# A minibinder at a strand edge of 8-oxo-dGTP diphosphatase

The starting design was an 86-residue minibinder that lay with its third strand paired to a strand of 8-oxo-dGTP diphosphatase from Eubacterium, and its first helix resting alongside.

Target sequence: MARIEEVVLMNMCMIYNDSEVLVQEKVDDDYSGITFPGGHVEKGESFTDAVVREVLEETGLKISAPQLCGIKDWINDNGTRHVVLLYKTYQFNGEIKSSDEGKVYWVSLDEIDKSKFAYGMEKMLEVFENDDLSEYFFRKIDGTWIEELK

Starting binder: HNVTLRAYYDEKRDVVVVELNINGRPVTLHVPVEGSLEDPDALRDLLRRAMEHIEEVLREHGVIARAKGARMLPGGKFAFEIEFLN

In silico complex, binder last:
Amino acid sequence: MARIEEVVLMNMCMIYNDSEVLVQEKVDDDYSGITFPGGHVEKGESFTDAVVREVLEETGLKISAPQLCGIKDWINDNGTRHVVLLYKTYQFNGEIKSSDEGKVYWVSLDEIDKSKFAYGMEKMLEVFENDDLSEYFFRKIDGTWIEELK
Amino acid sequence: HNVTLRAYYDEKRDVVVVELNINGRPVTLHVPVEGSLEDPDALRDLLRRAMEHIEEVLREHGVIARAKGARMLPGGKFAFEIEFLN
């Protein structure tokens, strides 16, 4: 059916503590640098439950009231759409605890060394922080990647 | 129309990055380098592909334009000559 497509669903949450945000330094072979906590949405799992679970697993924090502020999405070469649901919240409990996926810590946005951002983080920050934007979309045409903020 | 464009070589990824702002909407192209930028044929092909993508992206945003030429500048930068038709 033309109205059904295969998707991979993921999330990411920007957690505020006053003027600081919680970041995670990833050291994975394919995706490294400073990013926000997040992961995959499991089959049958609500989007809200998924982001709460992923943040707890990766950081030790129990968040509440995550607000969906946008998406990052792209189409892979095999035609599968990938969607990262972008959440933010000011409400959390607990103490941070790093996981095997990377060190987590509080940092002021102004003090982050942008050269250490994971790929695409600068554009995702615009979606997180600019209410006029709701999507970071990219696609590949004839070997060329095209990125848009919408 | 209010269109800005700047372009530069990204050595780490071996692509030419073309950053456009089309009436307030940011659009970025990552055009792969096939071969070496020092090879005149490879450079000509790269610039041709970049110009085609620039025209396509502009058209998708309602801007009808012709990319009339392109050249590499010192410091890994690029200039594109764009003629706007609407």

The binder's Thr28 and His30 made backbone hydrogen bonds with the target's Glu147 and Trp145. From the binder's helix, His53, Val57 and Glu60 met the target's Ile141, Thr144, Ile146 and Arg139. Throughout, residues numbered above 100 belong to the target and the others to the binder.

All structures and changes in binding described here were predicted by computation, not measured. Each variant was made from the working design, the best so far, and compared with it.

## 1. H30S

Besides pairing with Trp145, the binder's His30 hydrogen-bonded to Tyr119 and packed against Trp145 and Glu147. With serine there, the modelled interface deteriorated sharply, and no reliable pose emerged. Serine can still pair through its backbone, so the starting design may have depended on the contacts of the histidine ring.

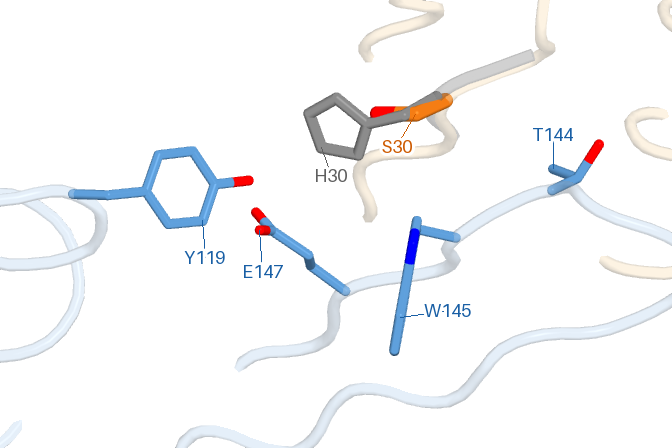
H30S laid onto the earlier pose, with the old side chain gray, the new one orange, and the target's Tyr119, Thr144, Trp145 and Glu147 blue. These views use one predicted model apiece and draw its polar contacts as dashes; only those that persist from model to model count as bonds in the text.

## 2. T28N

Thr28, in the middle of the binder's pairing strand, made a backbone hydrogen bond with Glu147. The predicted effect of asparagine was strongly negative, leaving the binder's placement uncertain. Beta-branched threonine favors an extended backbone far more than asparagine does, so the mutation probably unsettled the strand.

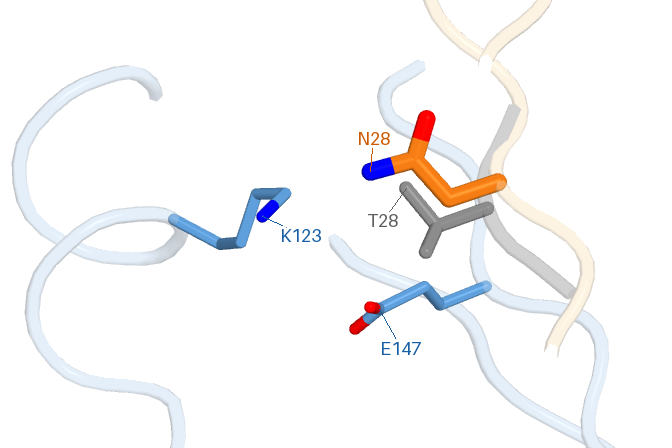
T28N with the target's Lys123 and Glu147.

## 3. H53I

His53, on the binder's helix, packed against Ile141 and Thr144 and hydrogen-bonded to the latter. Isoleucine improved the modelled interface, and this variant became the working design. Ile53 packed against Thr144 and Ile146, while Val57 loosened its contact with Ile146. A nonpolar side chain apparently suited this largely hydrophobic patch well enough to outweigh the lost hydrogen bond.

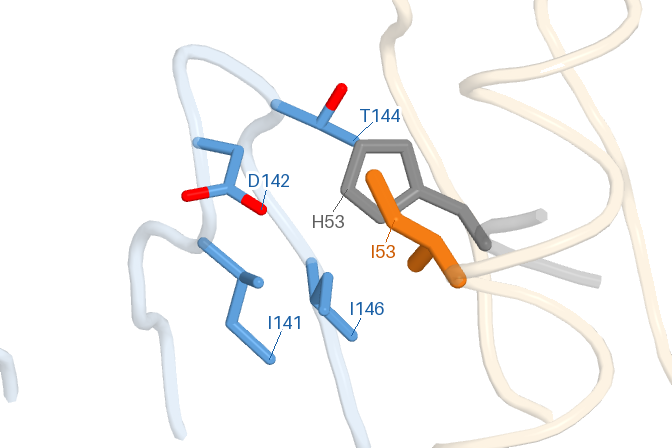
H53I with the target's Ile141, Asp142, Thr144 and Ile146.

## 4. R13M, V27L and I53K

The binder's Arg13 grazed Tyr119 from a loop, Val27 packed against Glu148, and Ile53 lay on Thr144 and Ile146. Together the three mutations had a negative predicted effect. Met13 made no lasting contact, and Leu27 reached both Ile146 and Glu148. Lys53 packed against Ile141 and Thr144 and formed a salt bridge with Asp142, but left Ile146. Putting a charge on this patch may have cost more than the bridge returned, though no mutation was isolated.

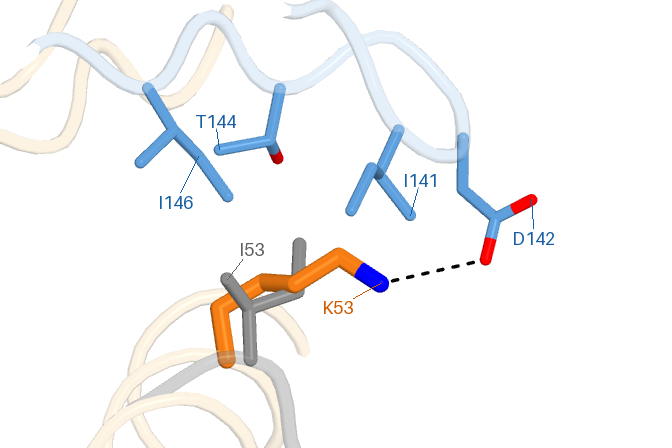
I53K with the target's Ile141, Asp142, Thr144 and Ile146.

## 5. E11P

Glu11 sat in a binder loop without steady contact with the target. When proline replaced it, the modelled interface deteriorated. Pro11 was equally out of touch, so contacts do not explain the result; its rigid backbone may have strained the loop.

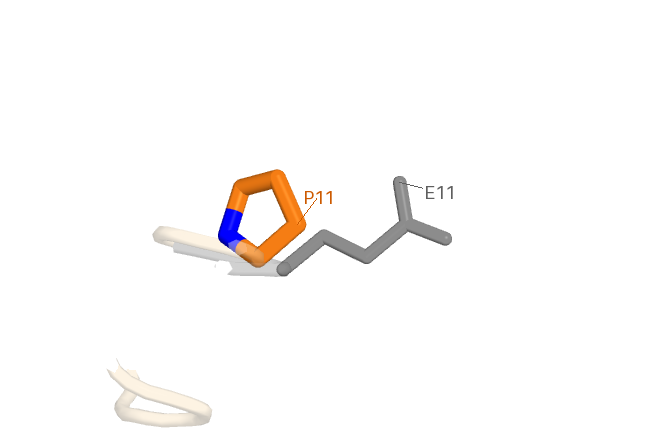
E11P, with no target residue near enough to be drawn.

## 6. R13E and V57D

Arg13 brushed Tyr119, and Val57, on the binder's helix, lightly touched Arg139 and Ile146. The predicted effect of making both acidic was severely negative, with no dependable pose. Aspartate is poor in helices and would have brought a charge beside Ile146 and near the acidic Glu148. That is a plausible cause, but the charge reversal at position 13 could also have contributed.

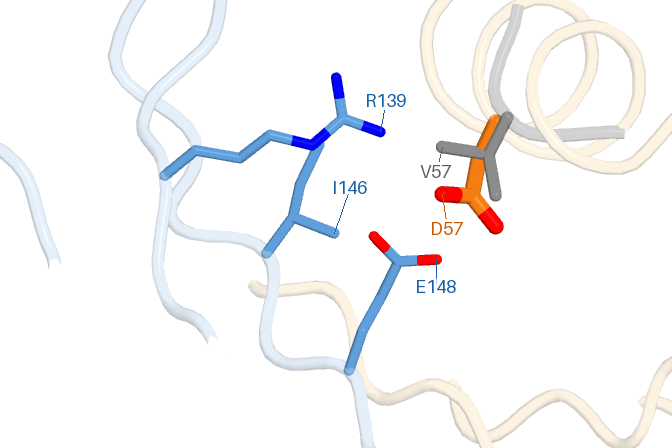
V57D laid onto the earlier pose, with the target's Arg139, Ile146 and Glu148.

## 7. R25G, E56R and E60K

The binder's Arg25 skimmed Asp132, Leu133, Leu149 and Lys150, while Glu56 just reached Ile141 and Glu60 formed a salt bridge with Arg139. The modelled interface deteriorated greatly in this variant, which could not be placed with confidence. Two new positive charges near Arg139 may have repelled it, and glycine may have loosened the pairing strand.

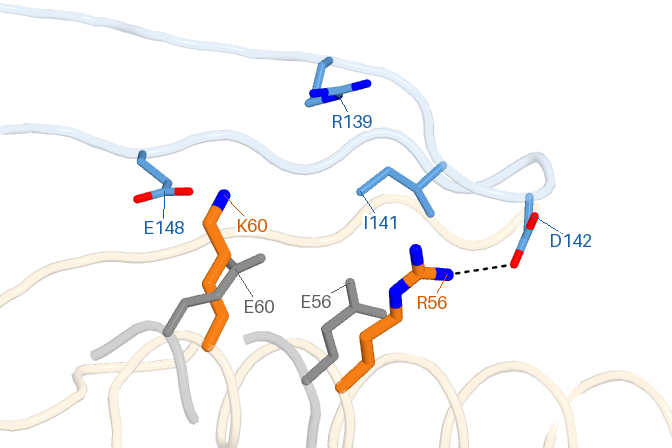
E56R and E60K with the target's Arg139, Ile141, Asp142 and Glu148.

## 8. I53G

Ile53 packed against the target's Thr144 and Ile146. Removing its side chain had a large negative predicted effect, and the model settled on no trustworthy arrangement. Glycine would leave the patch uncovered and also weakens helices, so both packing and fold probably suffered.

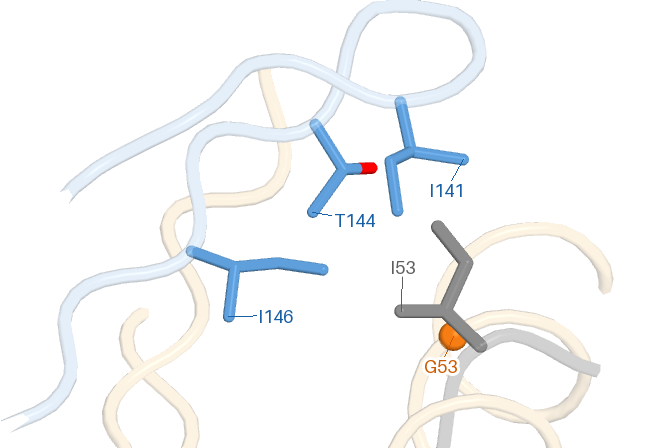
I53G with the target's Ile141, Thr144 and Ile146.

## 9. P26W

Near the start of the binder's pairing strand, Pro26 packed against Leu149 and shared a backbone hydrogen bond with it. The predicted effect of tryptophan was positive, and the mutation was carried forward. Trp26 kept the hydrogen bond but not the packing, while Thr28 gained packing against Glu147. Since the large ring made no steady target contact, the benefit may have come from relieving the strand of proline's constraint.

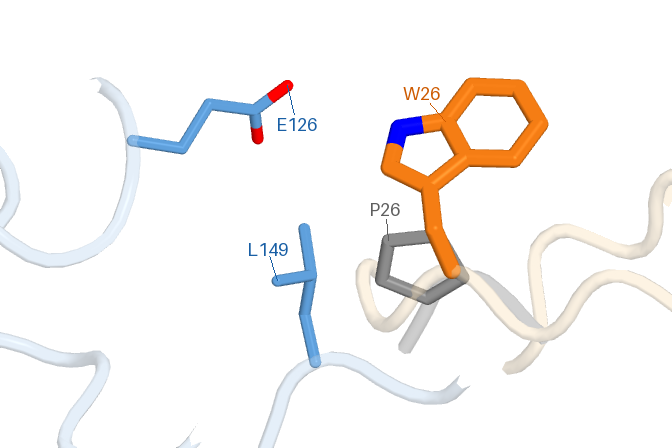
P26W with the target's Glu126 and Leu149.

## 10. E60K

Glu60 formed the binder's salt bridge with Arg139. With lysine as the only change, the modelled interface deteriorated. Lys60 found no stable partner, and Thr28 lost its packing against Glu147. The likeliest reason is that a like charge had replaced a complementary one opposite the target's arginine.

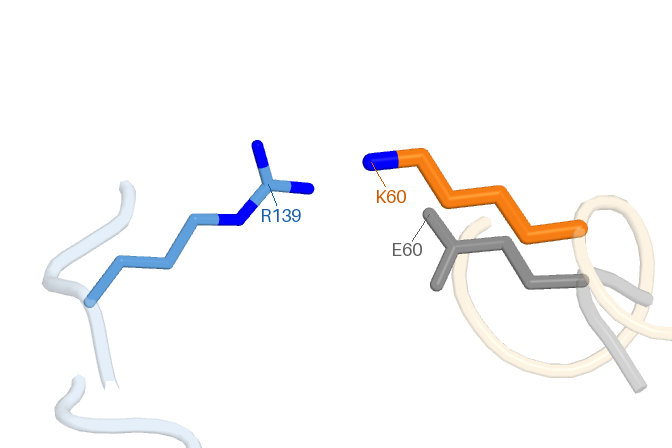
E60K with the target's Arg139.

## 11. P32E and E60Q

The binder's Pro32 rested on Gly143 and Thr144, and Glu60 paired with Arg139. For this double mutation the predicted effect was strongly negative. Glu32 formed a salt bridge with Lys140 and still touched Gly143, but left Thr144. Gln60 only grazed Arg139, and Thr28 again lost its packing. The new bridge apparently could not make up for the old one and the proline's fit, though their shares are unknown.

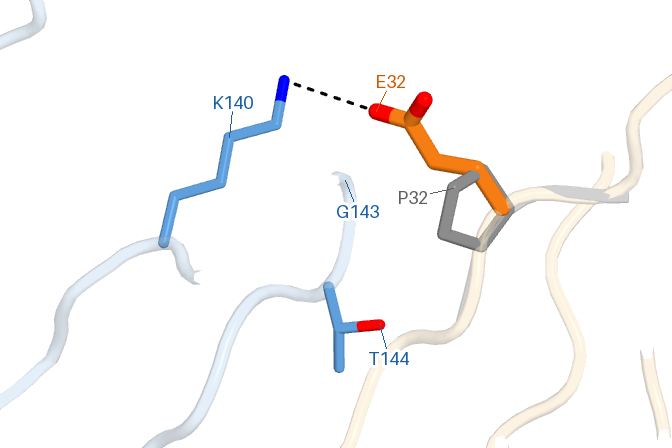
P32E with the target's Lys140, Gly143 and Thr144.

## 12. E56R and V57T

These neighbors on the binder's helix made only light contacts, Glu56 with Ile141 and Val57 with Arg139 and Ile146. The modelled interface deteriorated when both were changed. Arg56 packed against Ile141, but Thr57 merely brushed Ile146, and Thr28 no longer packed against Glu147. A positive charge near Arg139, or a hydroxyl beside Ile146, may have offset the added packing.

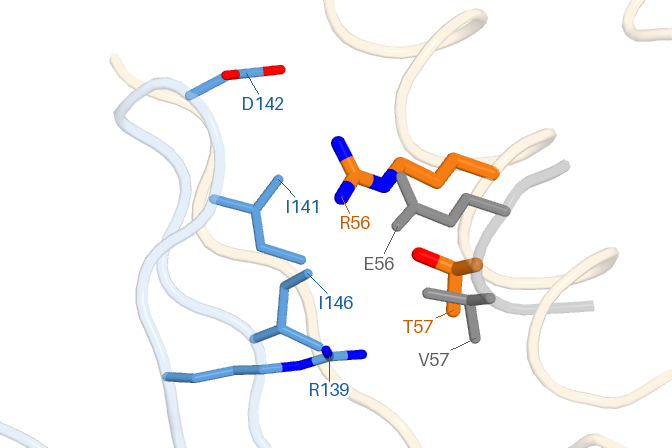
E56R and V57T with the target's Arg139, Ile141, Asp142 and Ile146.

## 13. H30S and E56L

His30 paired with Trp145, packed against it and Glu147, and at this stage hydrogen-bonded to Glu147. Glu56 grazed Ile141. The combined predicted effect was positive, and both mutations entered the working design. Ser30 retained only the backbone bond, and Thr28 lost its packing. Leu56 touched Ile141 lightly, while Ile53 gained packing against it.

H30S alone had been very unfavorable in the starting design. Better hydrophobic cover of Ile141 may have made the histidine dispensable, but Ile53 and Trp26 had also arrived since then, so the gain cannot be assigned to Leu56 alone.

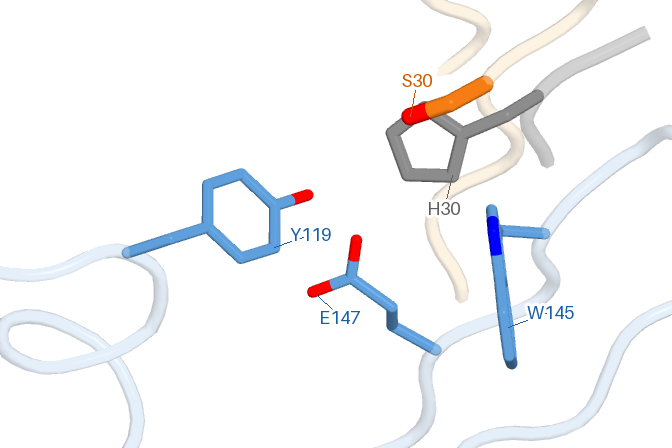
H30S with the target's Tyr119, Trp145 and Glu147.

## 14. S30A, I53Y and E60L

Ser30 paired with Trp145, Ile53 covered Ile141, Thr144 and Ile146, and Glu60 bridged to Arg139 while lying near the like charge of Glu148. The modelled interface deteriorated drastically, and no convincing pose remained. Leucine could not supply the salt bridge, and tyrosine may have been too bulky for the patch. Neither possibility was separated from the change to alanine.

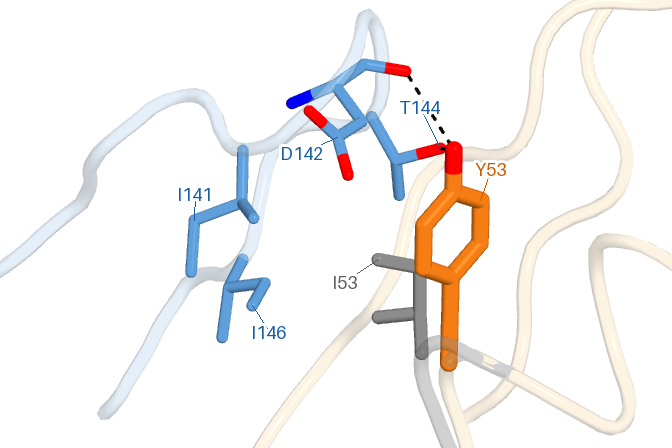
I53Y with the target's Ile141, Asp142, Thr144 and Ile146.

## 15. V27L, L29E and S30V

Along the binder's pairing strand, Val27 packed against Glu148, Leu29 lay on Ile146, and Ser30 bonded to the backbone of Trp145. Changing all three had a strongly negative predicted effect. The binder adopted a different pose, in which none of the new residues held a target contact. Glutamate facing the hydrophobic Ile146 is a likely culprit, although it was not tested alone.

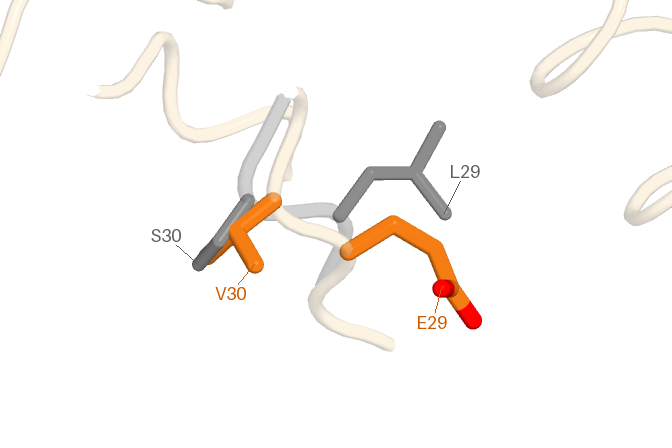
S30V and L29E in the superposed designs, with no target residue near enough to be drawn.

## 16. R6N, E19D and H61Y

Arg6 and Glu19, on the binder's first two strands, had no steady target contact, and His61 on its helix just touched Glu148. The modelled interface improved, and all three mutations were kept. Tyr61 packed against Glu148 and hydrogen-bonded to it, while Pro32 gained packing against Thr144 and Leu56 against Ile141. Asn6 and Asp19 stayed clear of the target. Tyrosine's longer reach offers the simplest explanation, but indirect help from the other two cannot be excluded.

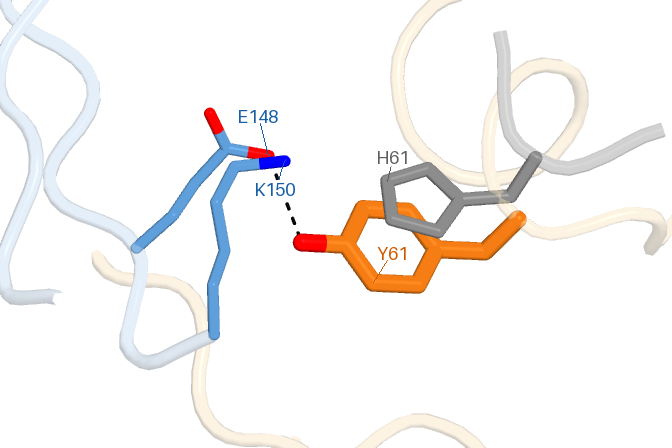
H61Y with the target's Glu148 and Lys150.

## 17. L29N

The binder's Leu29 packed against Ile146. With asparagine in its place, the predicted effect was strongly negative and the pose became unreliable. Together with the earlier variant carrying glutamate here, this suggests that the position needs a hydrophobic side chain, both to cover Ile146 and perhaps to support the strand.

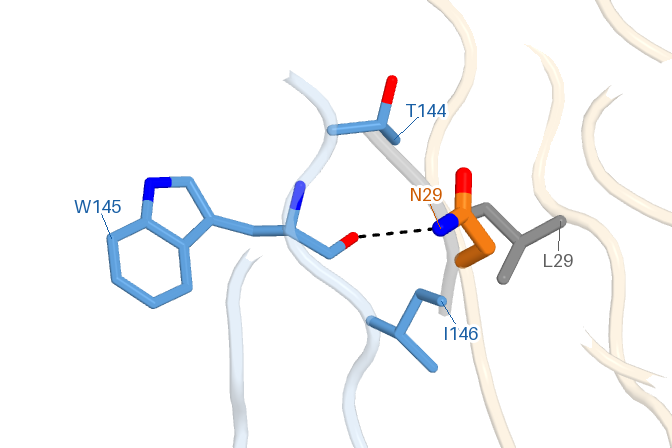
L29N with the target's Thr144, Trp145 and Ile146.

## The final design and what the target wants

The best design was variant 16, carrying R6N, E19D, P26W, H30S, H53I, E56L and H61Y. Its interface was modelled with confidence and was predicted to be far better than that of the starting design.

Final binder: HNVTLNAYYDEKRDVVVVDLNINGRWVTLSVPVEGSLEDPDALRDLLRRAMEIIELVLREYGVIARAKGARMLPGGKFAFEIEFLN

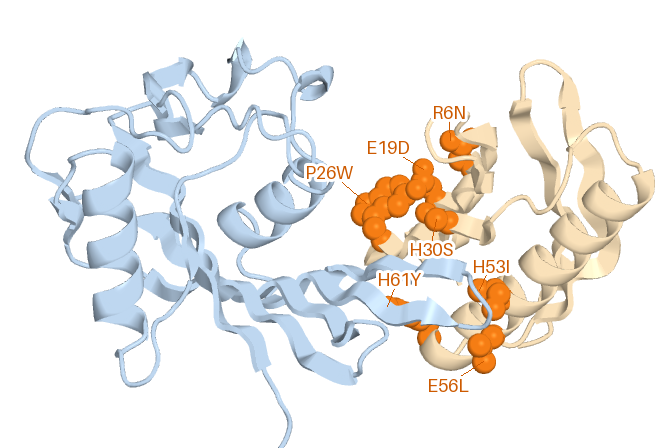
The final complex, with the target pale blue, the binder pale orange and the side chains that differ from the start as orange spheres.

The predictions favored a regular binder strand, with positions 26, 28 and 30 pairing through the backbone with the target's Leu149, Glu147 and Trp145. Tryptophan was preferred to proline at 26, and threonine to asparagine at 28. Serine served at 30 only in a design altered elsewhere.

Beside this strand, the predictions favored aliphatic side chains over the target's Ile141, Thr144 and Ile146, supplied by the binder's Leu29, Ile53, Leu56 and Val57, with Pro32 resting on Gly143 and Thr144. At the rim they favored an acid at 60 for Arg139 and, less certainly, tyrosine at 61 for Glu148.

The changes to avoid, on these predictions, were polar or charged residues facing Ile146, glycine at 53, loss of the acid at 60 and proline at loop position 11. Variants that gained a salt bridge to Lys140 or Asp142 while giving up existing contacts were also disfavored.